Interviewer: An arginine on a target helix meets several light-chain residues at once. The target is a peptidase S24/S26A/S26B/S26C domain-containing protein from a Gammaproteobacteria bacterium, and the binder is an antibody Fv, numbered sequentially along each chain.

Target: MSDTDIKAQIEAELAQGSCAASELIALQVIGDSMEPEFKHGAIVVIDQDAVIRDRVYVLVMIEGGLALRQLLIEDERYIIQPLNDAYMHERQEVPQSALKGVIVQQTPPKGRRKDRIIYTYES

Starting design: VH: DVHLQESGPGLVKPSQSLSLTCYVTGYSITSRASWTWIRQFPGNKLEWMGYIRSDGGAAYNPSLKNRISITRDTSKNQFFLKLNSVTAEDTASYYCAARYRTPYDYKDYWGQGTTLTVSS VL: QIVLTQSPAIMSASPGEKVTLTCSASSTVDYLVVYWYQQKPGSSPKLWIYSDDKLASGVPARFSGSGSGTSYSLTISSLEAEDGASYFCHQHLFGPHTFGGGTKLEIK

In silico complex, binder last:
Amino acid sequence: MSDTDIKAQIEAELAQGSCAASELIALQVIGDSMEPEFKHGAIVVIDQDAVIRDRVYVLVMIEGGLALRQLLIEDERYIIQPLNDAYMHERQEVPQSALKGVIVQQTPPKGRRKDRIIYTYES
Amino acid sequence: DVHLQESGPGLVKPSQSLSLTCYVTGYSITSRASWTWIRQFPGNKLEWMGYIRSDGGAAYNPSLKNRISITRDTSKNQFFLKLNSVTAEDTASYYCAARYRTPYDYKDYWGQGTTLTVSS
Amino acid sequence: QIVLTQSPAIMSASPGEKVTLTCSASSTVDYLVVYWYQQKPGSSPKLWIYSDDKLASGVPARFSGSGSGTSYSLTISSLEAEDGASYFCHQHLFGPHTFGGGTKLEIK
Repeated sequence: MSDTDIKAQIEAELAQGSCAASELIALQVIGDSMEPEFKHGAIVVIDQDAVIRDRVYVLVMIEGGLALRQLLIEDERYIIQPLNDAYMHERQEVPQSALKGVIVQQTPPKGRRKDRIIYTYES
Repeated sequence: DVHLQESGPGLVKPSQSLSLTCYVTGYSITSRASWTWIRQFPGNKLEWMGYIRSDGGAAYNPSLKNRISITRDTSKNQFFLKLNSVTAEDTASYYCAARYRTPYDYKDYWGQGTTLTVSS
Repeated sequence: QIVLTQSPAIMSASPGEKVTLTCSASSTVDYLVVYWYQQKPGSSPKLWIYSDDKLASGVPARFSGSGSGTSYSLTISSLEAEDGASYFCHQHLFGPHTFGGGTKLEIK
């Protein structure tokens, strides 16, 4: 099961008359392809204008719609992969234009503000 | 280091159009960032006006509806604000800004602002 | 539209005091992202705190931020004279982007 339901949430946000008025968007995680890091029902905040780099978590356009994946960058190749081993067959190369933004925050399912994870991607 | 500088006419008559230019150095306007116009009214209230994305798509404050246009010229590394049908209520200081996230921090650069007066 | 309310509009305090500035959001969601800007007279606003509690580059460690429910705070643990400025809260998760009305912090 892919994360195609994220596309419907983005389209619904845009249909509310919010003419893409923000580079940050909030989406609900659907499915388990990014477990254990992102569980079904978590809320992610995506920065559509964040600088892309190796090993960030991304919103990406794939066959079938938008998905959440980890990005690997190797010699200007952009490779996306799920975090859940059961989905590693969905590992694939994508063009840079498919990368729609970087996950910068999550709130776990039924989590409170204190449970938020802020992604700075420091290494 | 990113630098932004606003330029415009200083004075505009009611019902005319306001045009401002943001000159950008130190970072390409085609790089990922929010390329933004913000104004500050007398009394210090801040209003986000809109932005243009690195891919050229623009988004606007609904309160400015059909009056606003934000465009760019990538060859000059500049982006522009046009506000039509101005009134005295559009008198404000106008800022351009660049906001972008890196893996290490959050960058937020503003120009020094330019005051625009709408007066007969 | 998310309304951000800052009160009072003007606050006075002496060097060495602990100061807390507040911002109330009209949204109740736990994932709202709140930023703080500092503006001194004659200057443009500067990002001060992002994502509730992360200090922007160069911001002194005496500053901190927090959020709970609909309430967001900027705290200065021991006020210094250079901290006199207007402070604005800001959100840009939901369109249109909005700013609070600001609190001017005056140093006695």

Designer: That is Arg113. Every structure and binding change here is a computational prediction, not a measurement.

Interviewer: The first mutant changes heavy-chain tyrosine 100 to glutamate and light-chain leucine 32 to phenylalanine. Tyr100 grazes target Val51, and Leu32's backbone hydrogen-bonds to Arg113. How does it compare with the starting design, our template?

Designer: It probably underperforms badly. No reliable pose emerges, so I can't apportion blame.

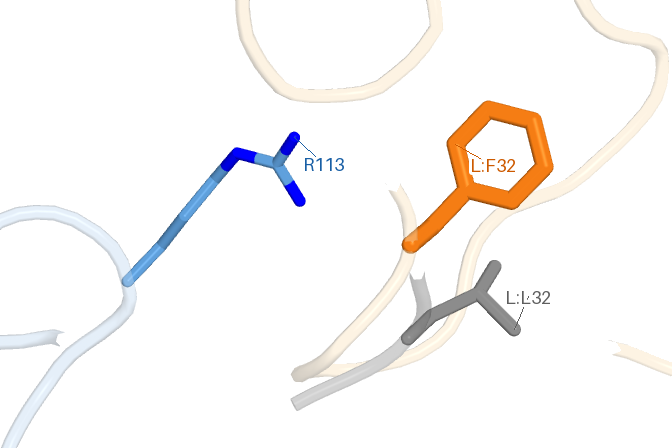
Light-chain leucine 32 to phenylalanine beside Arg113, with the old side chain gray, the new one orange and the target blue. The close-ups each come from a single predicted structure, whose polar contacts are dashed; the text counts only contacts that most of the models share.

Interviewer: Rate heavy-chain arginine 101 to phenylalanine, with light-chain aspartate 30 to glutamate and tyrosine 31 to arginine. Arg101 and Asp30 form salt bridges with target Asp47 and Arg112 respectively, while Tyr31 rests on target Ala26 and Ile43.

Designer: Very harmful, most likely, with no dependable pose. Phenylalanine cannot make a salt bridge, and arginine may suit Tyr31's nonpolar patch poorly.

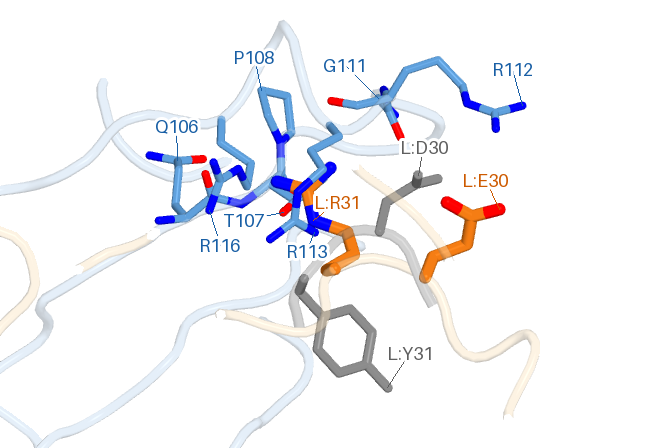
Light-chain tyrosine 31 to arginine and aspartate 30 to glutamate, overlaid on the template's pose near target Gln106, Arg112 and Arg113.

Interviewer: Does light-chain aspartate 30 to asparagine alone improve the fit? Besides that salt bridge, Asp30's backbone bonds to target Arg113.

Designer: No, predicted binding is about unchanged. Asn30 keeps the backbone bond and trades the salt bridge for a hydrogen bond to target Gly111's backbone, so the charge seems dispensable.

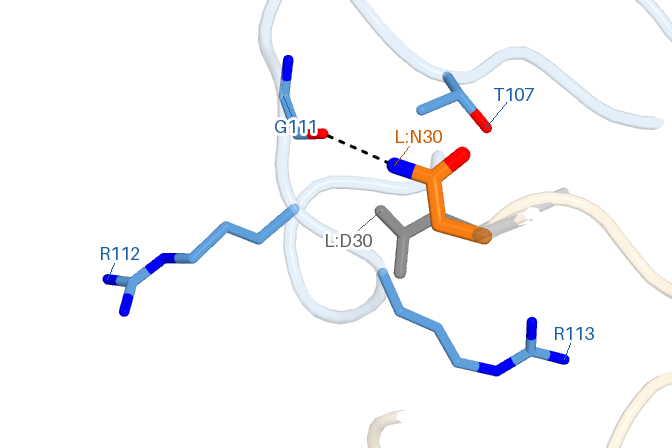
Light-chain aspartate 30 to asparagine near target Gly111, Arg112 and Arg113.

Interviewer: Take heavy-chain tyrosine 60 to phenylalanine and tyrosine 104 to tryptophan, plus light-chain aspartate 52 to glutamate. Tyr60 has no steady contact, Tyr104 hydrogen-bonds to target Arg53, and Asp52 pairs with target Arg113 and Arg116. Would it lose grip?

Designer: Yes, its predicted grip loosens greatly, and its placement is uncertain. A bulkier ring or longer acid might disturb those arginine contacts.

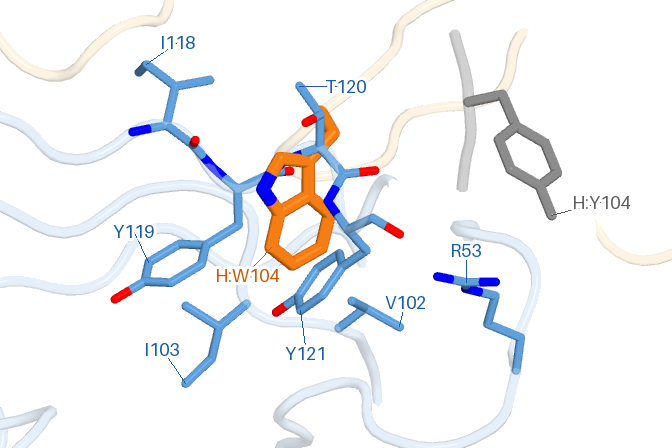
Heavy-chain tyrosine 104 to tryptophan, overlaid on the template's pose near target Arg53 and Tyr121.

Interviewer: Is affinity enhanced by heavy-chain alanine 59 to proline with light-chain histidine 92 to leucine? Ala59 touches target Ala20 and Ala21. His92 hydrogen-bonds to target Ser22 and Glu23 and touches Leu24.

Designer: Yes, enhanced in the prediction, and this becomes the template. Pro59 touches Ala21, Leu92 lies against Leu24, and heavy-chain Ser34 gains a bond to Glu23. Pairing two leucines may help, though neither edit is isolated.

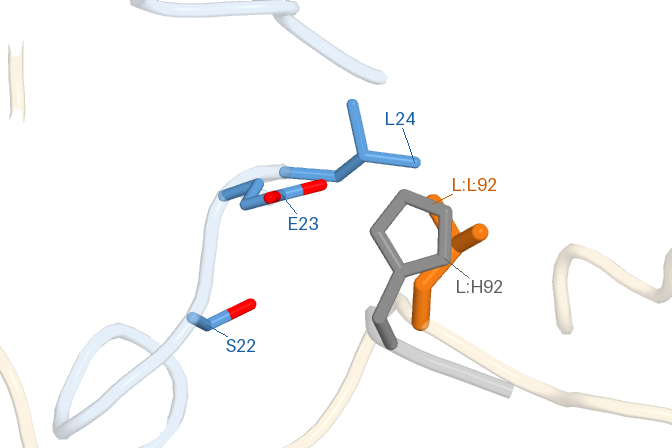
Light-chain histidine 92 to leucine near target Ser22, Glu23 and Leu24.

Interviewer: What do heavy-chain arginine 101 to valine and light-chain valine 33 to asparagine do to affinity? Arg101 now bridges target Glu23 and Asp47, and Val33 contacts target Leu24 and Val45.

Designer: They are expected to reduce it sharply, and no convincing pose remains. Removing a positive charge from between acids and putting an amide on a hydrophobic patch could both cost binding.

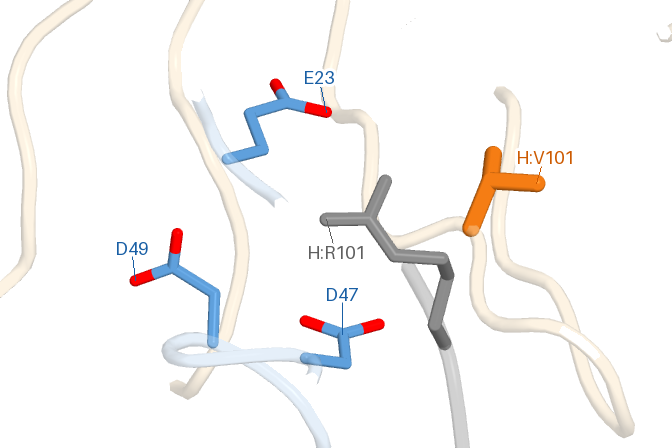
Heavy-chain arginine 101 to valine, overlaid on the template's pose near target Glu23, Asp47 and Asp49.

Interviewer: Evaluate heavy-chain tyrosine 104 to aspartate, with light-chain lysine 54 to isoleucine and glycine 95 to phenylalanine. Tyr104 lies on target Arg53 and Tyr121, Lys54 on target Ile118, and Gly95 brushes target Ala21 and Ser22.

Designer: It probably outperforms the template, and all three edits carry forward. Asp104 only skims target Thr120 and Glu122, Ile54 keeps the Ile118 contact, and Phe95 meets Ser22, adding a backbone hydrogen bond. Isoleucine plausibly suits its nonpolar partner, but the credit can't be divided.

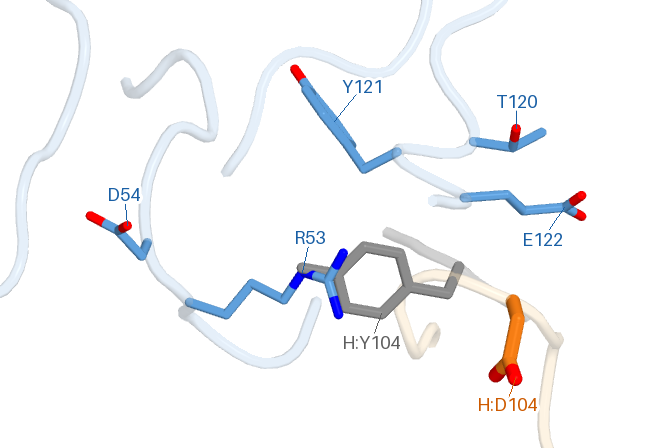
Heavy-chain tyrosine 104 to aspartate near target Arg53, Thr120 and Glu122.

Interviewer: How do you rate light-chain leucine 32 to phenylalanine alone? Leu32 still offers just its backbone to target Arg113.

Designer: Most likely very harmful. That bond survives, but neighbouring Val33 loses target Leu24 and Val45. The ring may displace the loop, which could also explain the first mutant.

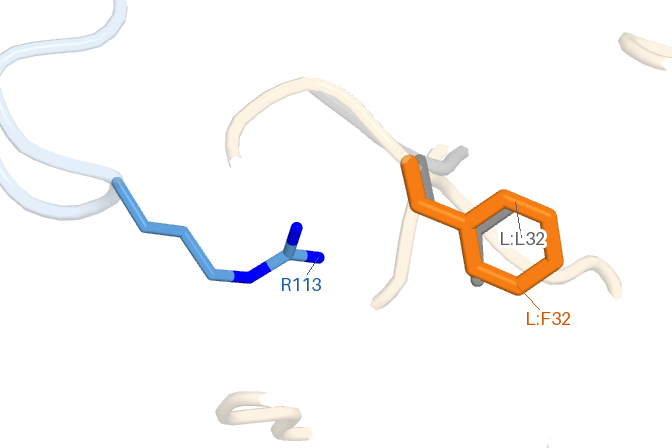
Light-chain leucine 32 to phenylalanine beside target Arg113.

Interviewer: Do heavy-chain serine 34 to methionine and light-chain tyrosine 35 to phenylalanine improve complementarity? Ser34 hydrogen-bonds to target Glu23, and Tyr35 hardly reaches target Leu24.

Designer: No, modelled binding is much worse, without a trustworthy pose. Both edits remove a hydroxyl, and methionine may crowd Glu23.

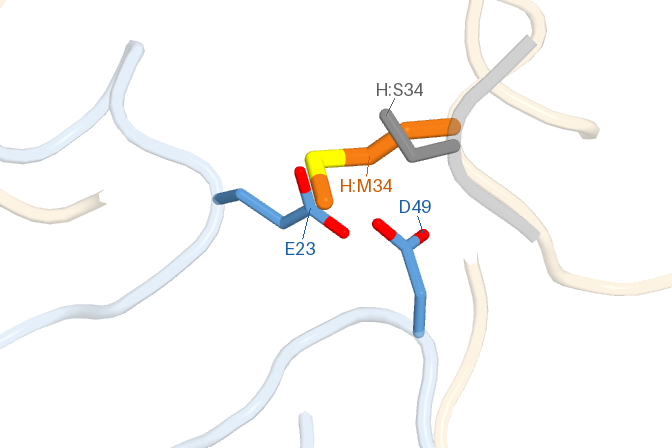
Heavy-chain serine 34 to methionine, overlaid on the template's pose near target Glu23 and Asp49.

Interviewer: Would heavy-chain arginine 53 to asparagine with light-chain aspartate 30 to glutamine loosen the grip? This arginine skims target Ala20, Ala21 and Gln48. Asp30 touches target Arg112 and bonds to Arg113 through its backbone.

Designer: Yes, it is predicted to loosen. Asn53 grazes target Asp49, and Gln30 adds a bond to Arg113's backbone, but light-chain Leu92 loses its backbone bond to target Leu24. Small shifts elsewhere may outweigh the local gain.

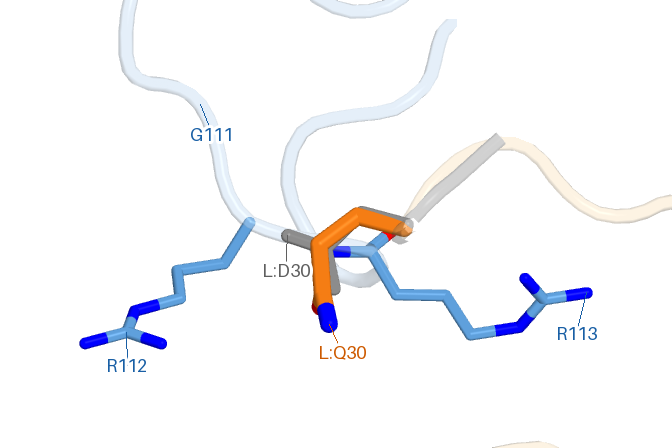
Light-chain aspartate 30 to glutamine near target Gly111, Arg112 and Arg113.

Interviewer: From those same contacts, does light-chain aspartate 30 to leucine enhance affinity?

Designer: No, computed affinity is diminished. Leu30 keeps the backbone bond but leaves target Arg112, and light-chain Val33 loses its hydrophobic contacts. With asparagine tolerated, I infer a preference for short, polar side chains.

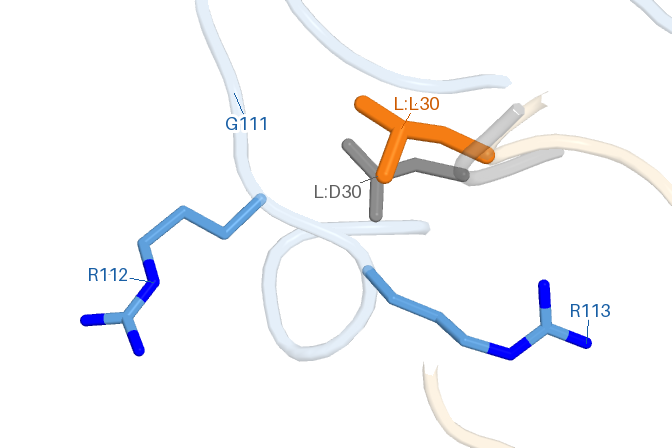
Light-chain aspartate 30 to leucine near target Arg112 and Arg113.

Interviewer: What does that edit do together with heavy-chain tyrosine 106 to histidine? Tyr106 lightly touches target Glu23 and Asp47.

Designer: The pair greatly reduces predicted affinity and gives no credible pose. Histidine may add to leucine's harm, but Tyr106's faint contacts don't explain how.

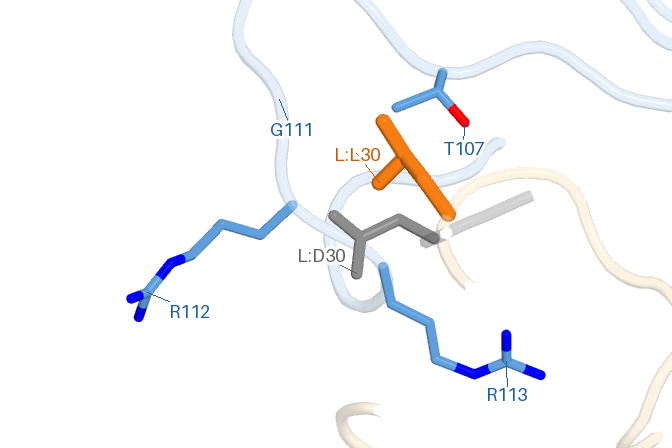
Light-chain aspartate 30 to leucine near target Thr107, Arg112 and Arg113.

Interviewer: Compare heavy-chain serine 34 to histidine plus light-chain histidine 97 to tyrosine with the template. Both old residues touch target Glu23, with Ser34 bonding to its side chain and His97 to its backbone.

Designer: The mutant probably falls far short, and its pose is unresolved. Both replacements are larger, so space around Glu23 may be limited.

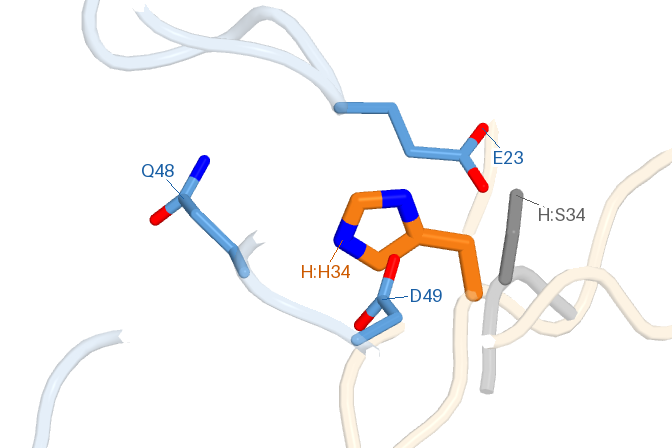
Heavy-chain serine 34 to histidine, overlaid on the template's pose near target Glu23, Gln48 and Asp49.

Interviewer: Rate two reversions, heavy-chain proline 59 to alanine and light-chain phenylalanine 95 to glycine. Pro59 now just brushes target Ala21, while Phe95 holds target Ser22.

Designer: Beneficial, most likely, giving a new template. Ala59 regains Ala20 and Ala21, and Gly95 merely grazes Ala21. Heavy-chain Tyr51 engages Ser22, although Ser34 loses its bond. Small residues may let this target loop settle, and the earlier gains probably came from the accompanying edits.

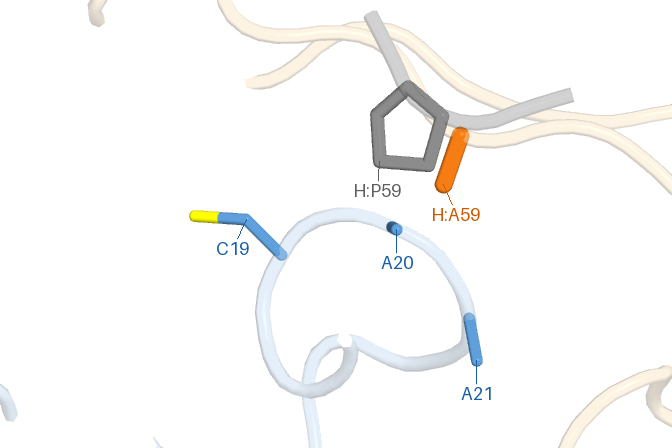
Heavy-chain proline 59 to alanine near target Cys19, Ala20 and Ala21.

Interviewer: Does heavy-chain tyrosine 100 to isoleucine improve the fit? Tyr100 has only glancing contact with target Asp49 and Val51.

Designer: Yes, predicted binding improves, and the edit stays. Ile100 has no steady target contact, but heavy-chain Arg32 gains target Ala50 and Val51, and Ser34 bonds to Glu23 again. The benefit seems indirect, perhaps from making room for neighbours.

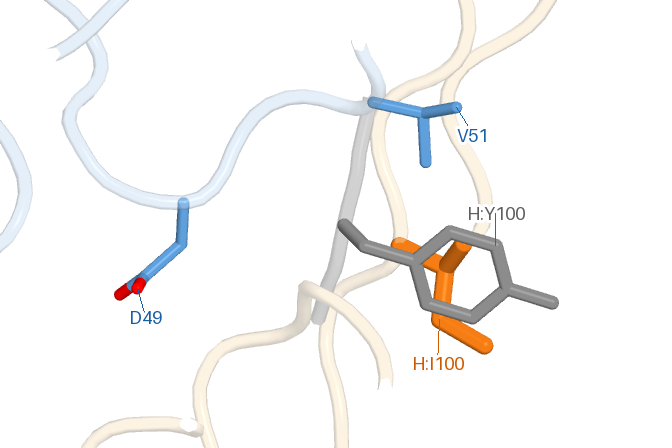
Heavy-chain tyrosine 100 to isoleucine near target Asp49 and Val51.

Interviewer: Which design is best overall?

Designer: That one, predicted to be far better than the start, with a confident interface. It carries heavy-chain Ile100 and Asp104, and light-chain Ile54 and Leu92.

Final design: VH: DVHLQESGPGLVKPSQSLSLTCYVTGYSITSRASWTWIRQFPGNKLEWMGYIRSDGGAAYNPSLKNRISITRDTSKNQFFLKLNSVTAEDTASYYCAARIRTPDDYKDYWGQGTTLTVSS VL: QIVLTQSPAIMSASPGEKVTLTCSASSTVDYLVVYWYQQKPGSSPKLWIYSDDILASGVPARFSGSGSGTSYSLTISSLEAEDGASYFCHQLLFGPHTFGGGTKLEIK

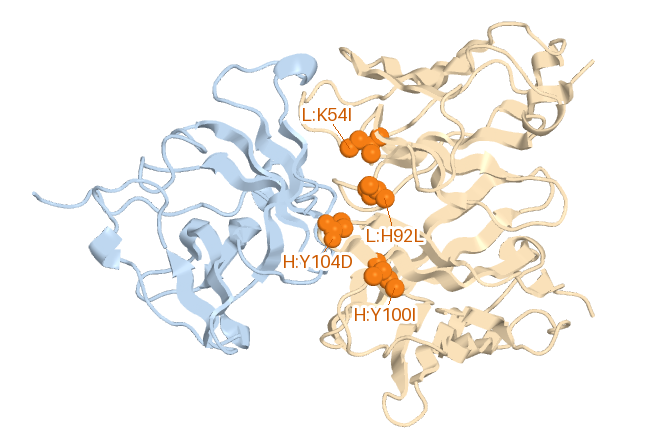
The final complex, with the target pale blue, the binder pale orange and side chains that differ from the start as orange spheres.

Interviewer: What does this target want from a binder?

Designer: The predictions favor matched charges. Heavy-chain Arg99, Arg101 and Arg53 face target Glu23, Asp47 and Asp49, and heavy-chain Asp104 now pairs with target Arg53. Light-chain Asp52 meets target Arg113 and Arg116, with a short polar residue at light-chain 30 beside Arg112.

They also favor hydrophobic light-chain residues on the target's strands: Tyr31 on Ala26 and Ile43, Val33, Leu92 and Leu93 around Leu24 and Val45, and Ile54 on Ile118. Heavy-chain Arg32 holds the target backbone at Gln48, Ala50 and Leu99, apparently helped by isoleucine at heavy-chain 100.

The clearest things to avoid are phenylalanine at light-chain 32 and leucine at light-chain 30. On the weaker evidence of combined edits, keep heavy-chain Arg101, and keep heavy-chain 34 and 59 and light-chain 95 small.